# Reading a binder interface, substitution by substitution, on a BrnT family toxin

How can a small protein grip a surface where oily side chains, charged groups and exposed backbone lie side by side? Each asks for a different chemical partner. That is the problem posed by this site on a BrnT family toxin from Rhizobium.

Target sequence: MKIGGFDWDNGNWPKCGKHGLSKSQIESIFDGDVRVLDDSSDRDEEHRYRGIGKDGDDRYTFIVFCLRRKNRLTLLRPVSARYMHAKEVRHLEQQKA

Starting design, a 75-residue minibinder: QKLSPRFERIPADVRAEFEKKLNAPNVTKAELIELMMNLEKAYGVKISLELRKGAVVVEIEEGDERHEIVIRKKQ

Computed backbone of the complex, before any changes:
């Protein structure tokens, strides 16, 4: 299944990379298994989502993103991204069953 | 009191269309997430997706009820 594409501009980059991930590392999270949940409050005009997945180096990554529609395409727009702390990973893996 | 058979807030025809789109051969990950957003907005439900190679797992919360749908992508 194809990702669909990404939306990057000065509004989200380099800000989204402030914790050390590159654009390609952030994008790679969506090439693998990724869990997506709603992250919005009732007051947000733009829906936000949480994504949990692994980058190309098998590191668990937490991403906040939204959607943009451009030229009849639906694009992923990353807002923030960071690697998960070891404690978070252990708790995530303990919840697998 | 009538027991909810499956989805109280989401009509059967809307659910069927949702499942049809989940099974579409050219659907993208971004489009599935957009579909999730549209259902959450329209029907006041909470949805989570797990996008896997060869499958999509959808969990839907309607009030106190939780439902799981597993869609295997056609090879």
């Amino acid at each position: 299944m194809k990702i669909g594409g990404f939306d990057w501009d000065n509004g989200n980059w380099p800000k989204c990379g402030k914790h050390g991930l590159s654009k390609s590392q952030i994008e790679s999270i969506f090439d693998g298994d990724v869990r997506v949940l709603d992250d919005s409050s009732d007051r947000d005009e733009e829906h936000r989502y949480r994504g949990i997945g692994k980058d190309g180096d098998d590191r668990y990554t937490f991403i906040v993103f939204c959607l943009r529609r451009k030229n009849r395409l639906t694009l992923l727009r990353p807002v923030s991204a960071r690697y998960m702390h070891a404690k978070e990973v252990r708790h995530l893996e303990q919840q697998k069953a | 009191q009538k027991l909810s058979p499956r989805f109280e807030r989401i009509p059967a025809d809307v659910r069927a269309e949702f499942e049809k789109k989940l099974n579409a051969p050219n659907v993208t990950k971004a489009e599935l997430i957009e579909l999730m957003m549209n259902l959450e907005k329209a029907y006041g439900v909470k949805i989570s997706l797990e996008l896997r190679k060869g499958a999509v797992v959808v969990e839907i919360e309607e009030g106190d009820e939780r439902h799981e749908i597993v869609i295997r992508k056609k090879q």

All structures and binding outcomes here are computed predictions, with no assay behind them.

At the start, the binder's second helix lays I33 against target V36, Y49, F65 and L67. Its first strand pairs with the target's, through backbone hydrogen bonds from binder L49 and L51 to target V36 and V34. Each round alters the running best, and every substitution is in the binder.

## Round 1: E31R, L32I, S48G

Should I expect E31R, L32I and S48G to boost binding?

Prediction: No, expect little change.

On the helix, R31 brings a like charge near target R69, while I32 keeps leucine's contact with target M1. On the strand, G48 gives up most of serine's packing against target L37. These differences seem minor, and the starting design stays.

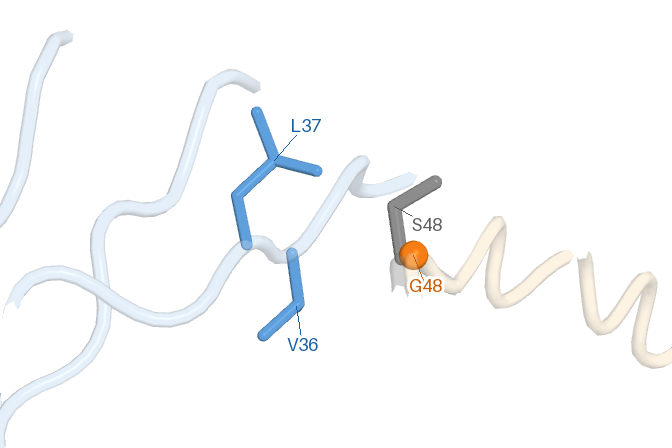
S48G beside target V36 and L37, with the old side chain gray, the new one orange and the target blue. Throughout, dashed lines are the polar contacts of just the one model drawn; some don't hold up in repeat predictions, and the text doesn't count them.

## Round 2: E40K, E50V

How should E40K and E50V compare with the running best?

Prediction: Binding is likely impaired.

Helix residue E40 rests against target D38 despite their like charges, whereas lysine hardly reaches it. V50 gains packing on target R35, but binder K29 loses a backbone hydrogen bond to target I3, and binder A30 leaves target L76. Those losses may outweigh the gain.

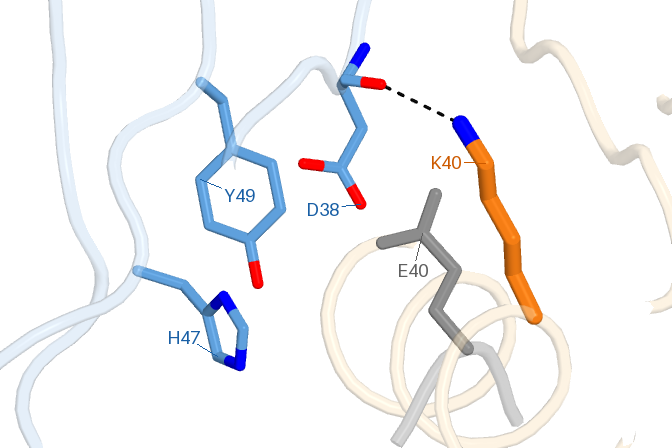
E40K near target D38, H47 and Y49.

## Round 3: I47L, E50V, E61K

What happens to binding when the binder carries I47L, E50V and E61K?

Prediction: It probably improves.

Valine suits strands and packs on target R35, which glutamate only grazed. L47 remains marginal, K61 has no steady target contact, and a few helix contacts disappear. V50 is a plausible contributor, but its effect is not isolated. All three carry forward in the new running best.

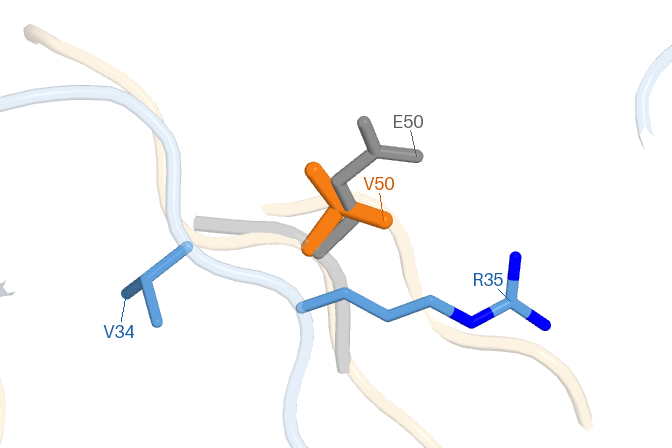
E50V beside target V34 and R35.

## Round 4: E31S, L51E

Should I expect a boost from E31S and L51E?

Prediction: No, expect a steep decline.

No reliable bound arrangement emerges. E31 had no steady target contact, but L51 packed on target V34 within the strand pairing. Putting a charge against that oily neighbor is the likelier problem.

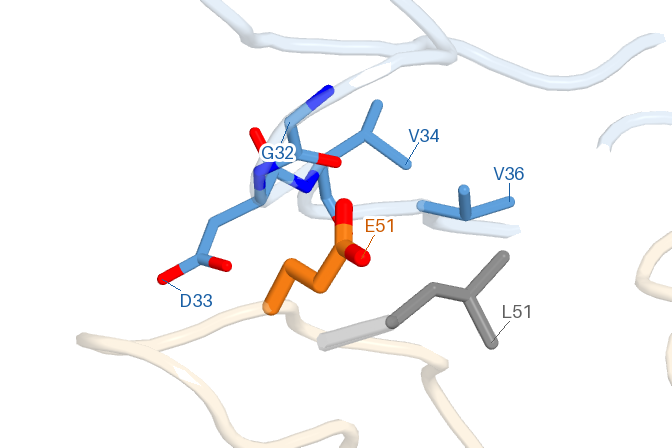
L51E overlaid on the earlier pose, near target G32, D33, V34 and V36.

## Round 5: E34D, E40Q, L51Y

What is the outlook for E34D, E40Q and L51Y?

Prediction: Binding is likely much weaker.

The binder's placement becomes uncertain. Helix residue E34 made a salt bridge to target R69 and a hydrogen bond to T74, which the shorter aspartate may struggle to reach. Q40 removes a charge, while Y51 may be too bulky beside target V34. The effects cannot be separated.

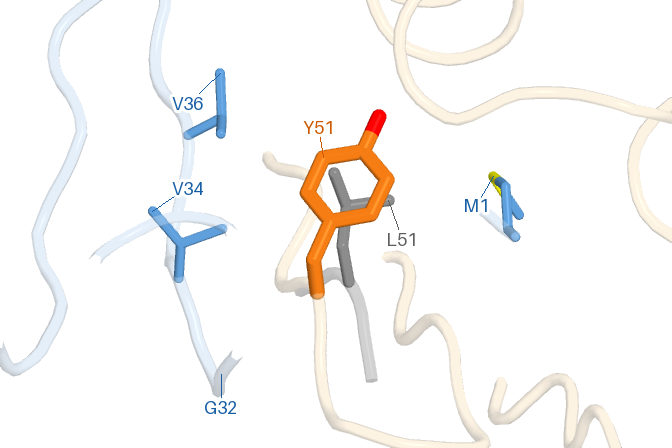
L51Y near target M1, G32, V34 and V36.

## Round 6: L47M, V50I

What do L47M and V50I do to binding?

Prediction: It probably stays level.

M47 only brushes the target, as leucine did. I50 preserves the packing on target R35, suggesting that either branched hydrophobic residue can lie along arginine's carbon chain. The running best is unchanged.

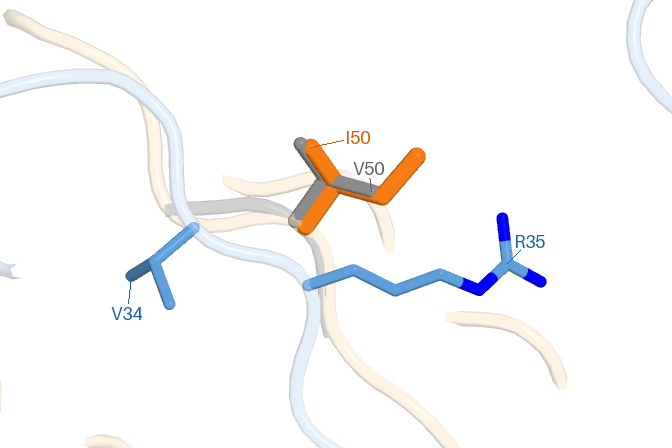
V50I beside target V34 and R35.

## Round 7: N26G, S48A, R52Q

Should I expect N26G, S48A and R52Q to strengthen binding?

Prediction: No, expect about the same.

Loop residue 26 loses its hydrogen bond to target K2. Q52 still touches target D33, without arginine's salt bridge, and A48 packs on target L37 as serine did. Neither lost polar interaction appears essential. The running best stays.

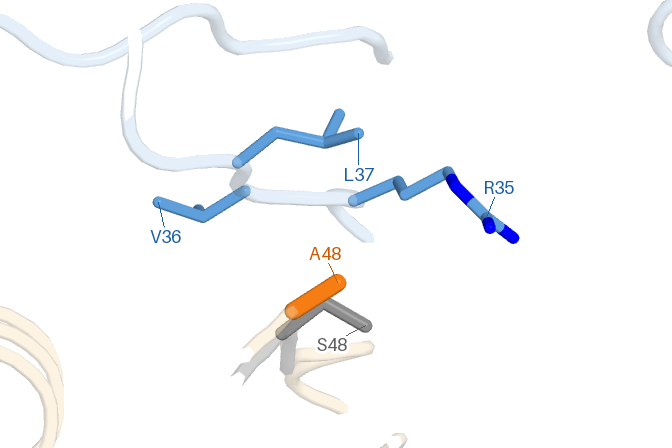
S48A beside target R35, V36 and L37.

## Round 8: E34R, L49A

Where should E34R and L49A leave the binder?

Prediction: Likely far behind the running best.

The complex cannot be modelled with confidence. R34 would face target R69 with a like charge. Alanine can still make the backbone bond to target V36, but removing most of L49's side chain may unsettle the strand. Either could be responsible.

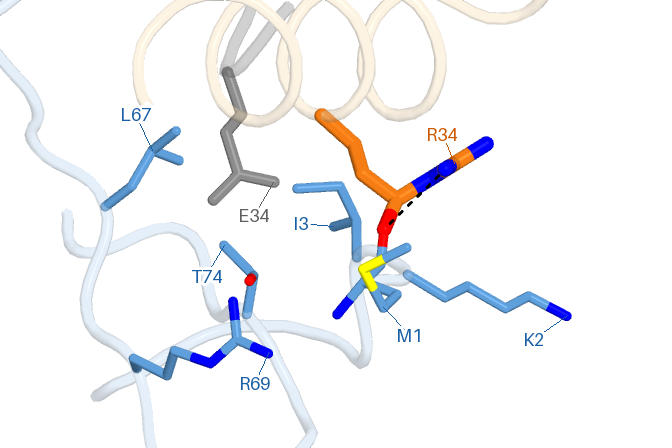
E34R near target L67, R69 and T74.

## Round 9: A30M, M36H, E40R

What happens with A30M, M36H and E40R on the helix?

Prediction: Binding probably deteriorates sharply.

No dependable pose is found. A30 sat against target T74 and L76, perhaps leaving little room for methionine. H36 puts a polar ring where methionine packed on target Y49, and R40 reverses the charge beside target D38. No single cause is established.

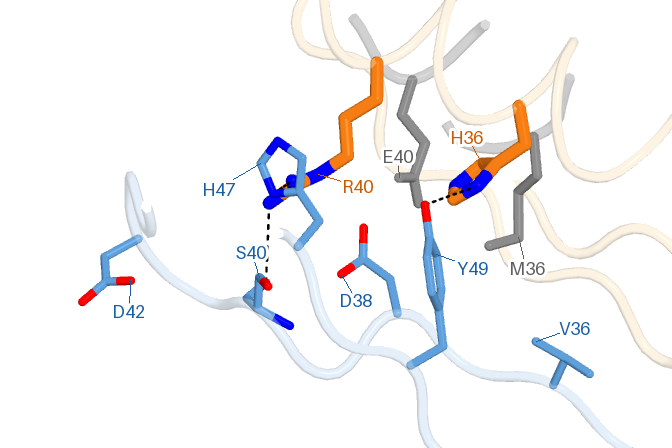
E40R and M36H near target V36, D38, H47 and Y49.

## Round 10: E40Q, R52Q, E59L

Should I expect gains from E40Q, R52Q and E59L?

Prediction: No, expect no real change.

Q40 replaces repulsion with a hydrogen bond to target D38, Q52 forfeits the salt bridge to target D33, and L59 loses a faint contact with target R35. The effects may cancel or simply be small. Nothing carries forward.

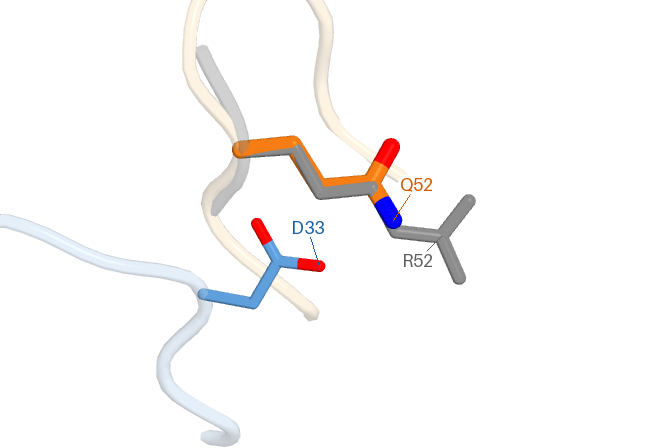
R52Q beside target D33.

## Round 11: M37N, K41Y, L49M

How should the binder fare with M37N, K41Y and L49M?

Prediction: Likely much worse than the running best.

The docking becomes unreliable. Helix residue M37 packed on target H47, which K41 only skimmed; asparagine shortens the first and tyrosine adds bulk to the second. Position 49 again loses its leucine in the paired strand, though the contacts do not reveal which change matters.

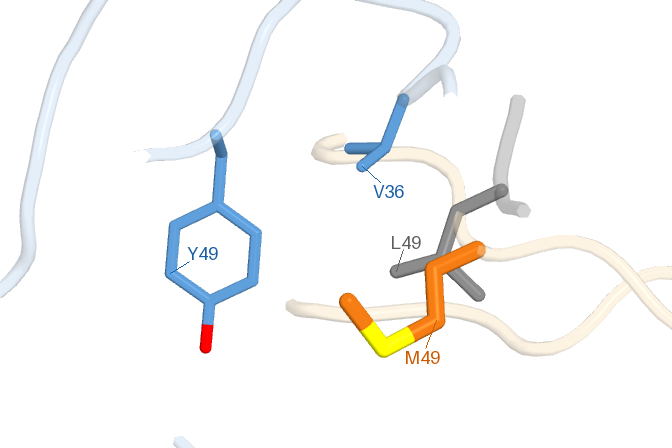
L49M near target V36 and Y49.

## Round 12: E40Q, L49W, L51A

What becomes of binding with E40Q, L49W and L51A?

Prediction: It probably falls steeply.

No convincing complex forms in the model. E40Q was tolerated in round 10, pointing toward the strand. W49 adds a large ring where the backbone pairs with target V36, and A51 removes most of the side chain that covered target V34.

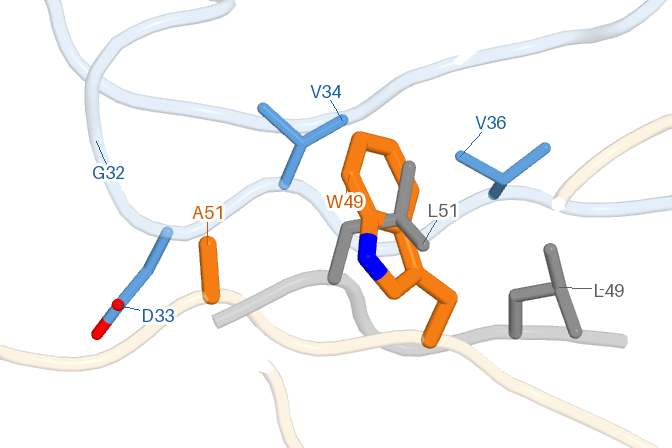
L51A and L49W near target D33, V34 and V36.

## Round 13: A30N, I33N, R52H

Should I expect A30N, I33N and R52H to help binding?

Prediction: No, expect a large drop.

The pose is left unresolved. N33 would bury a polar amide against target V36, Y49, F65 and L67, a plausible cost. N30 may also crowd target T74 and L76, while H52 probably gives up the salt bridge to target D33.

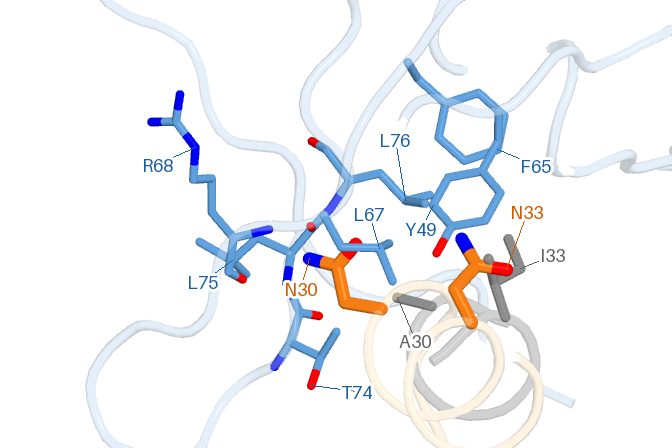
I33N and A30N overlaid on the earlier pose, near target Y49, F65, L67, T74 and L76.

## Round 14: M37G, R52E

How should M37G and R52E measure up against the running best?

Prediction: Binding is likely severely impaired.

There is no trustworthy pose to inspect. Glycine removes the packing on target H47 and tends to destabilize helices. E52 would turn attraction to target D33 into repulsion, a harsher change than the neutral glutamine tolerated earlier.

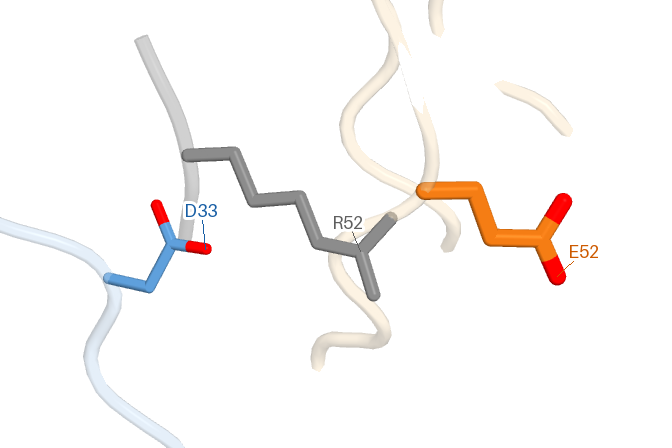
R52E overlaid on the earlier pose, beside target D33.

## Round 15: N26Q, E40R, S48T

What happens to binding under N26Q, E40R and S48T?

Prediction: It probably deteriorates greatly.

Yet R40 forms salt bridges with target D38 and D42 and a hydrogen bond to the backbone of target S40. T48 packs on target R35 as well as L37. Q26 loses the bond to target K2, but so did glycine, harmlessly. The contacts do not explain this decline.

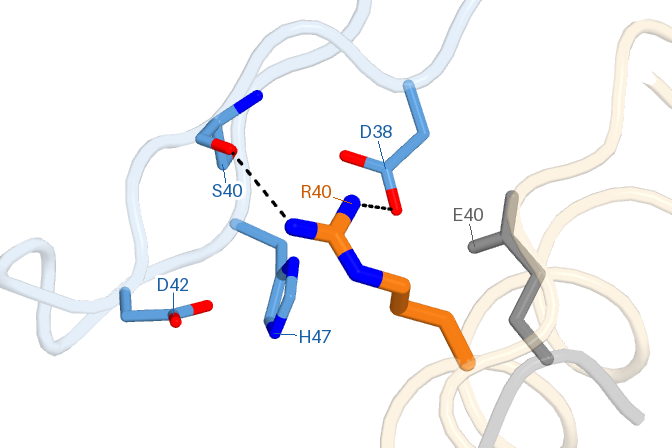
E40R near target D38, S40, D42 and H47.

## Round 16: S48G, L51R, E59D

Should I expect S48G, L51R and E59D to boost binding?

Prediction: No, expect a major decline.

The model cannot place the binder securely. S48G was tolerated in round 1, and E59 scarcely met target R35. That leaves L51R as the main suspect, with a long, charged side chain replacing leucine against target V34.

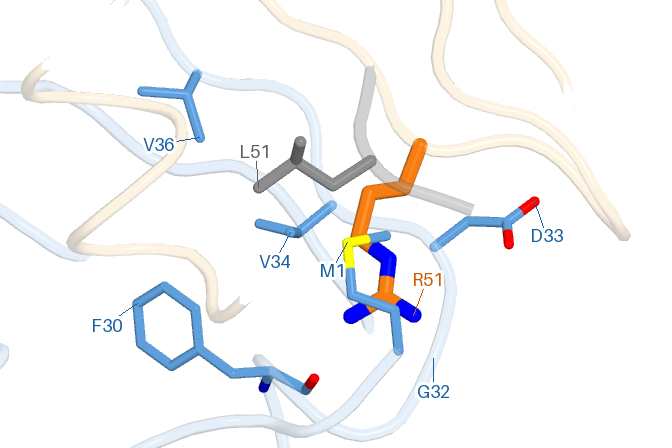
L51R overlaid on the earlier pose, near target F30, D33, V34 and V36.

## Round 17: E34W, I69L

What is the expected outcome of E34W and I69L?

Prediction: Binding is likely improved over the running best.

W34 trades glutamate's salt bridge and hydrogen bond for packing across target L67, R69 and T74. A broad aromatic ring can cover both leucine and arginine. Binder K29 also regains its backbone bond to target I3. Position 69 of the binder makes no steady target contact, so W34 is the likelier contributor, though untested alone. Both carry forward.

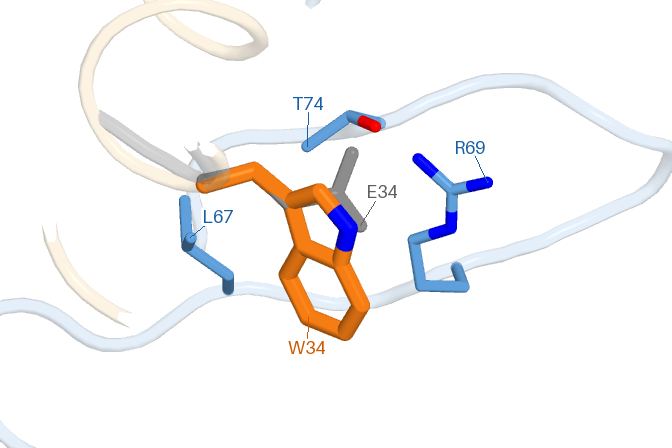
E34W beside target L67, R69 and T74.

## Round 18: A30Q, I33D, M36N

What follows when the binder carries A30Q, I33D and M36N?

Prediction: Binding probably weakens drastically.

No clear binding mode remains. D33 would put a charge into the hydrophobic patch around target F65 and L67. Q30 enlarges the residue against target T74 and L76, and N36 replaces methionine's packing on target L37, D38 and Y49. All three plausibly disrupt the helix's fit.

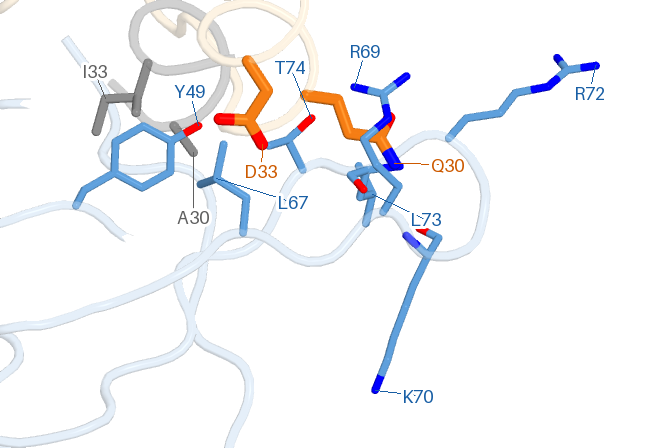
I33D and A30Q overlaid on the earlier pose, near target Y49, L67, R69 and T74.

## Round 19: L22V, E31D, V50I

Should I expect better binding from L22V, E31D and V50I?

Prediction: No, expect a decline.

V22, on the first helix, largely withdraws from target M1, although D31 gains a hydrogen bond to target T74. I50 keeps its contact with target R35 and was tolerated before. Elsewhere, binder M36 leaves target D38 and binder R66 nears target R35. Lost packing and repulsion may both contribute.

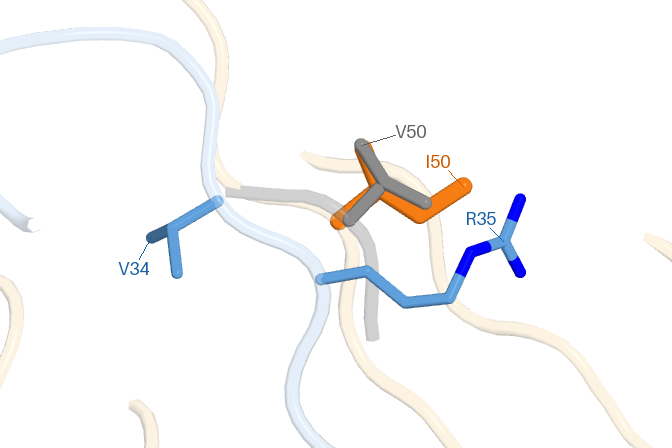
V50I next to target V34 and R35.

## What this target wants

The overall best comes from round 17 and carries E34W, I47L, E50V, E61K and I69L. It is predicted to bind far better than the start, with a confidently modelled interface.

Final design: QKLSPRFERIPADVRAEFEKKLNAPNVTKAELIWLMMNLEKAYGVKLSLVLRKGAVVVEIKEGDERHELVIRKKQ

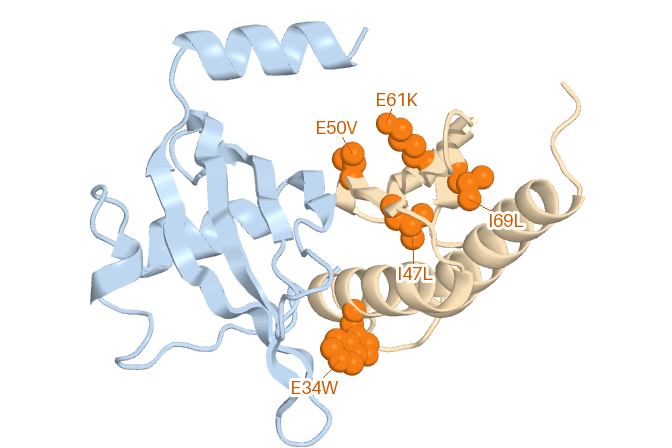
The final complex, target pale blue and binder pale orange, with side chains changed from the start as orange spheres.

The predictions favor a helix with a largely hydrophobic face: small A30 against target T74 and L76, I33 in the central patch, aromatic W34 across target L67, R69 and T74, and methionines at 36 and 37. Binder L22 and L32 cover target M1, while binder K29 and A30 make backbone bonds to the target's first residues.

Along the paired strand, they favor leucines at 49 and 51 and valine or isoleucine at 50. Position 48 accepts small residues, and 52 accepts arginine or glutamine.

They disfavor polar replacements on the helix's packing face, changes to either strand leucine, and positive charge at 40, however inviting target D38 looks. Since substitutions always came in groups, these preferences are inferences, but together they suggest that fitted packing and backbone pairing matter more here than added salt bridges.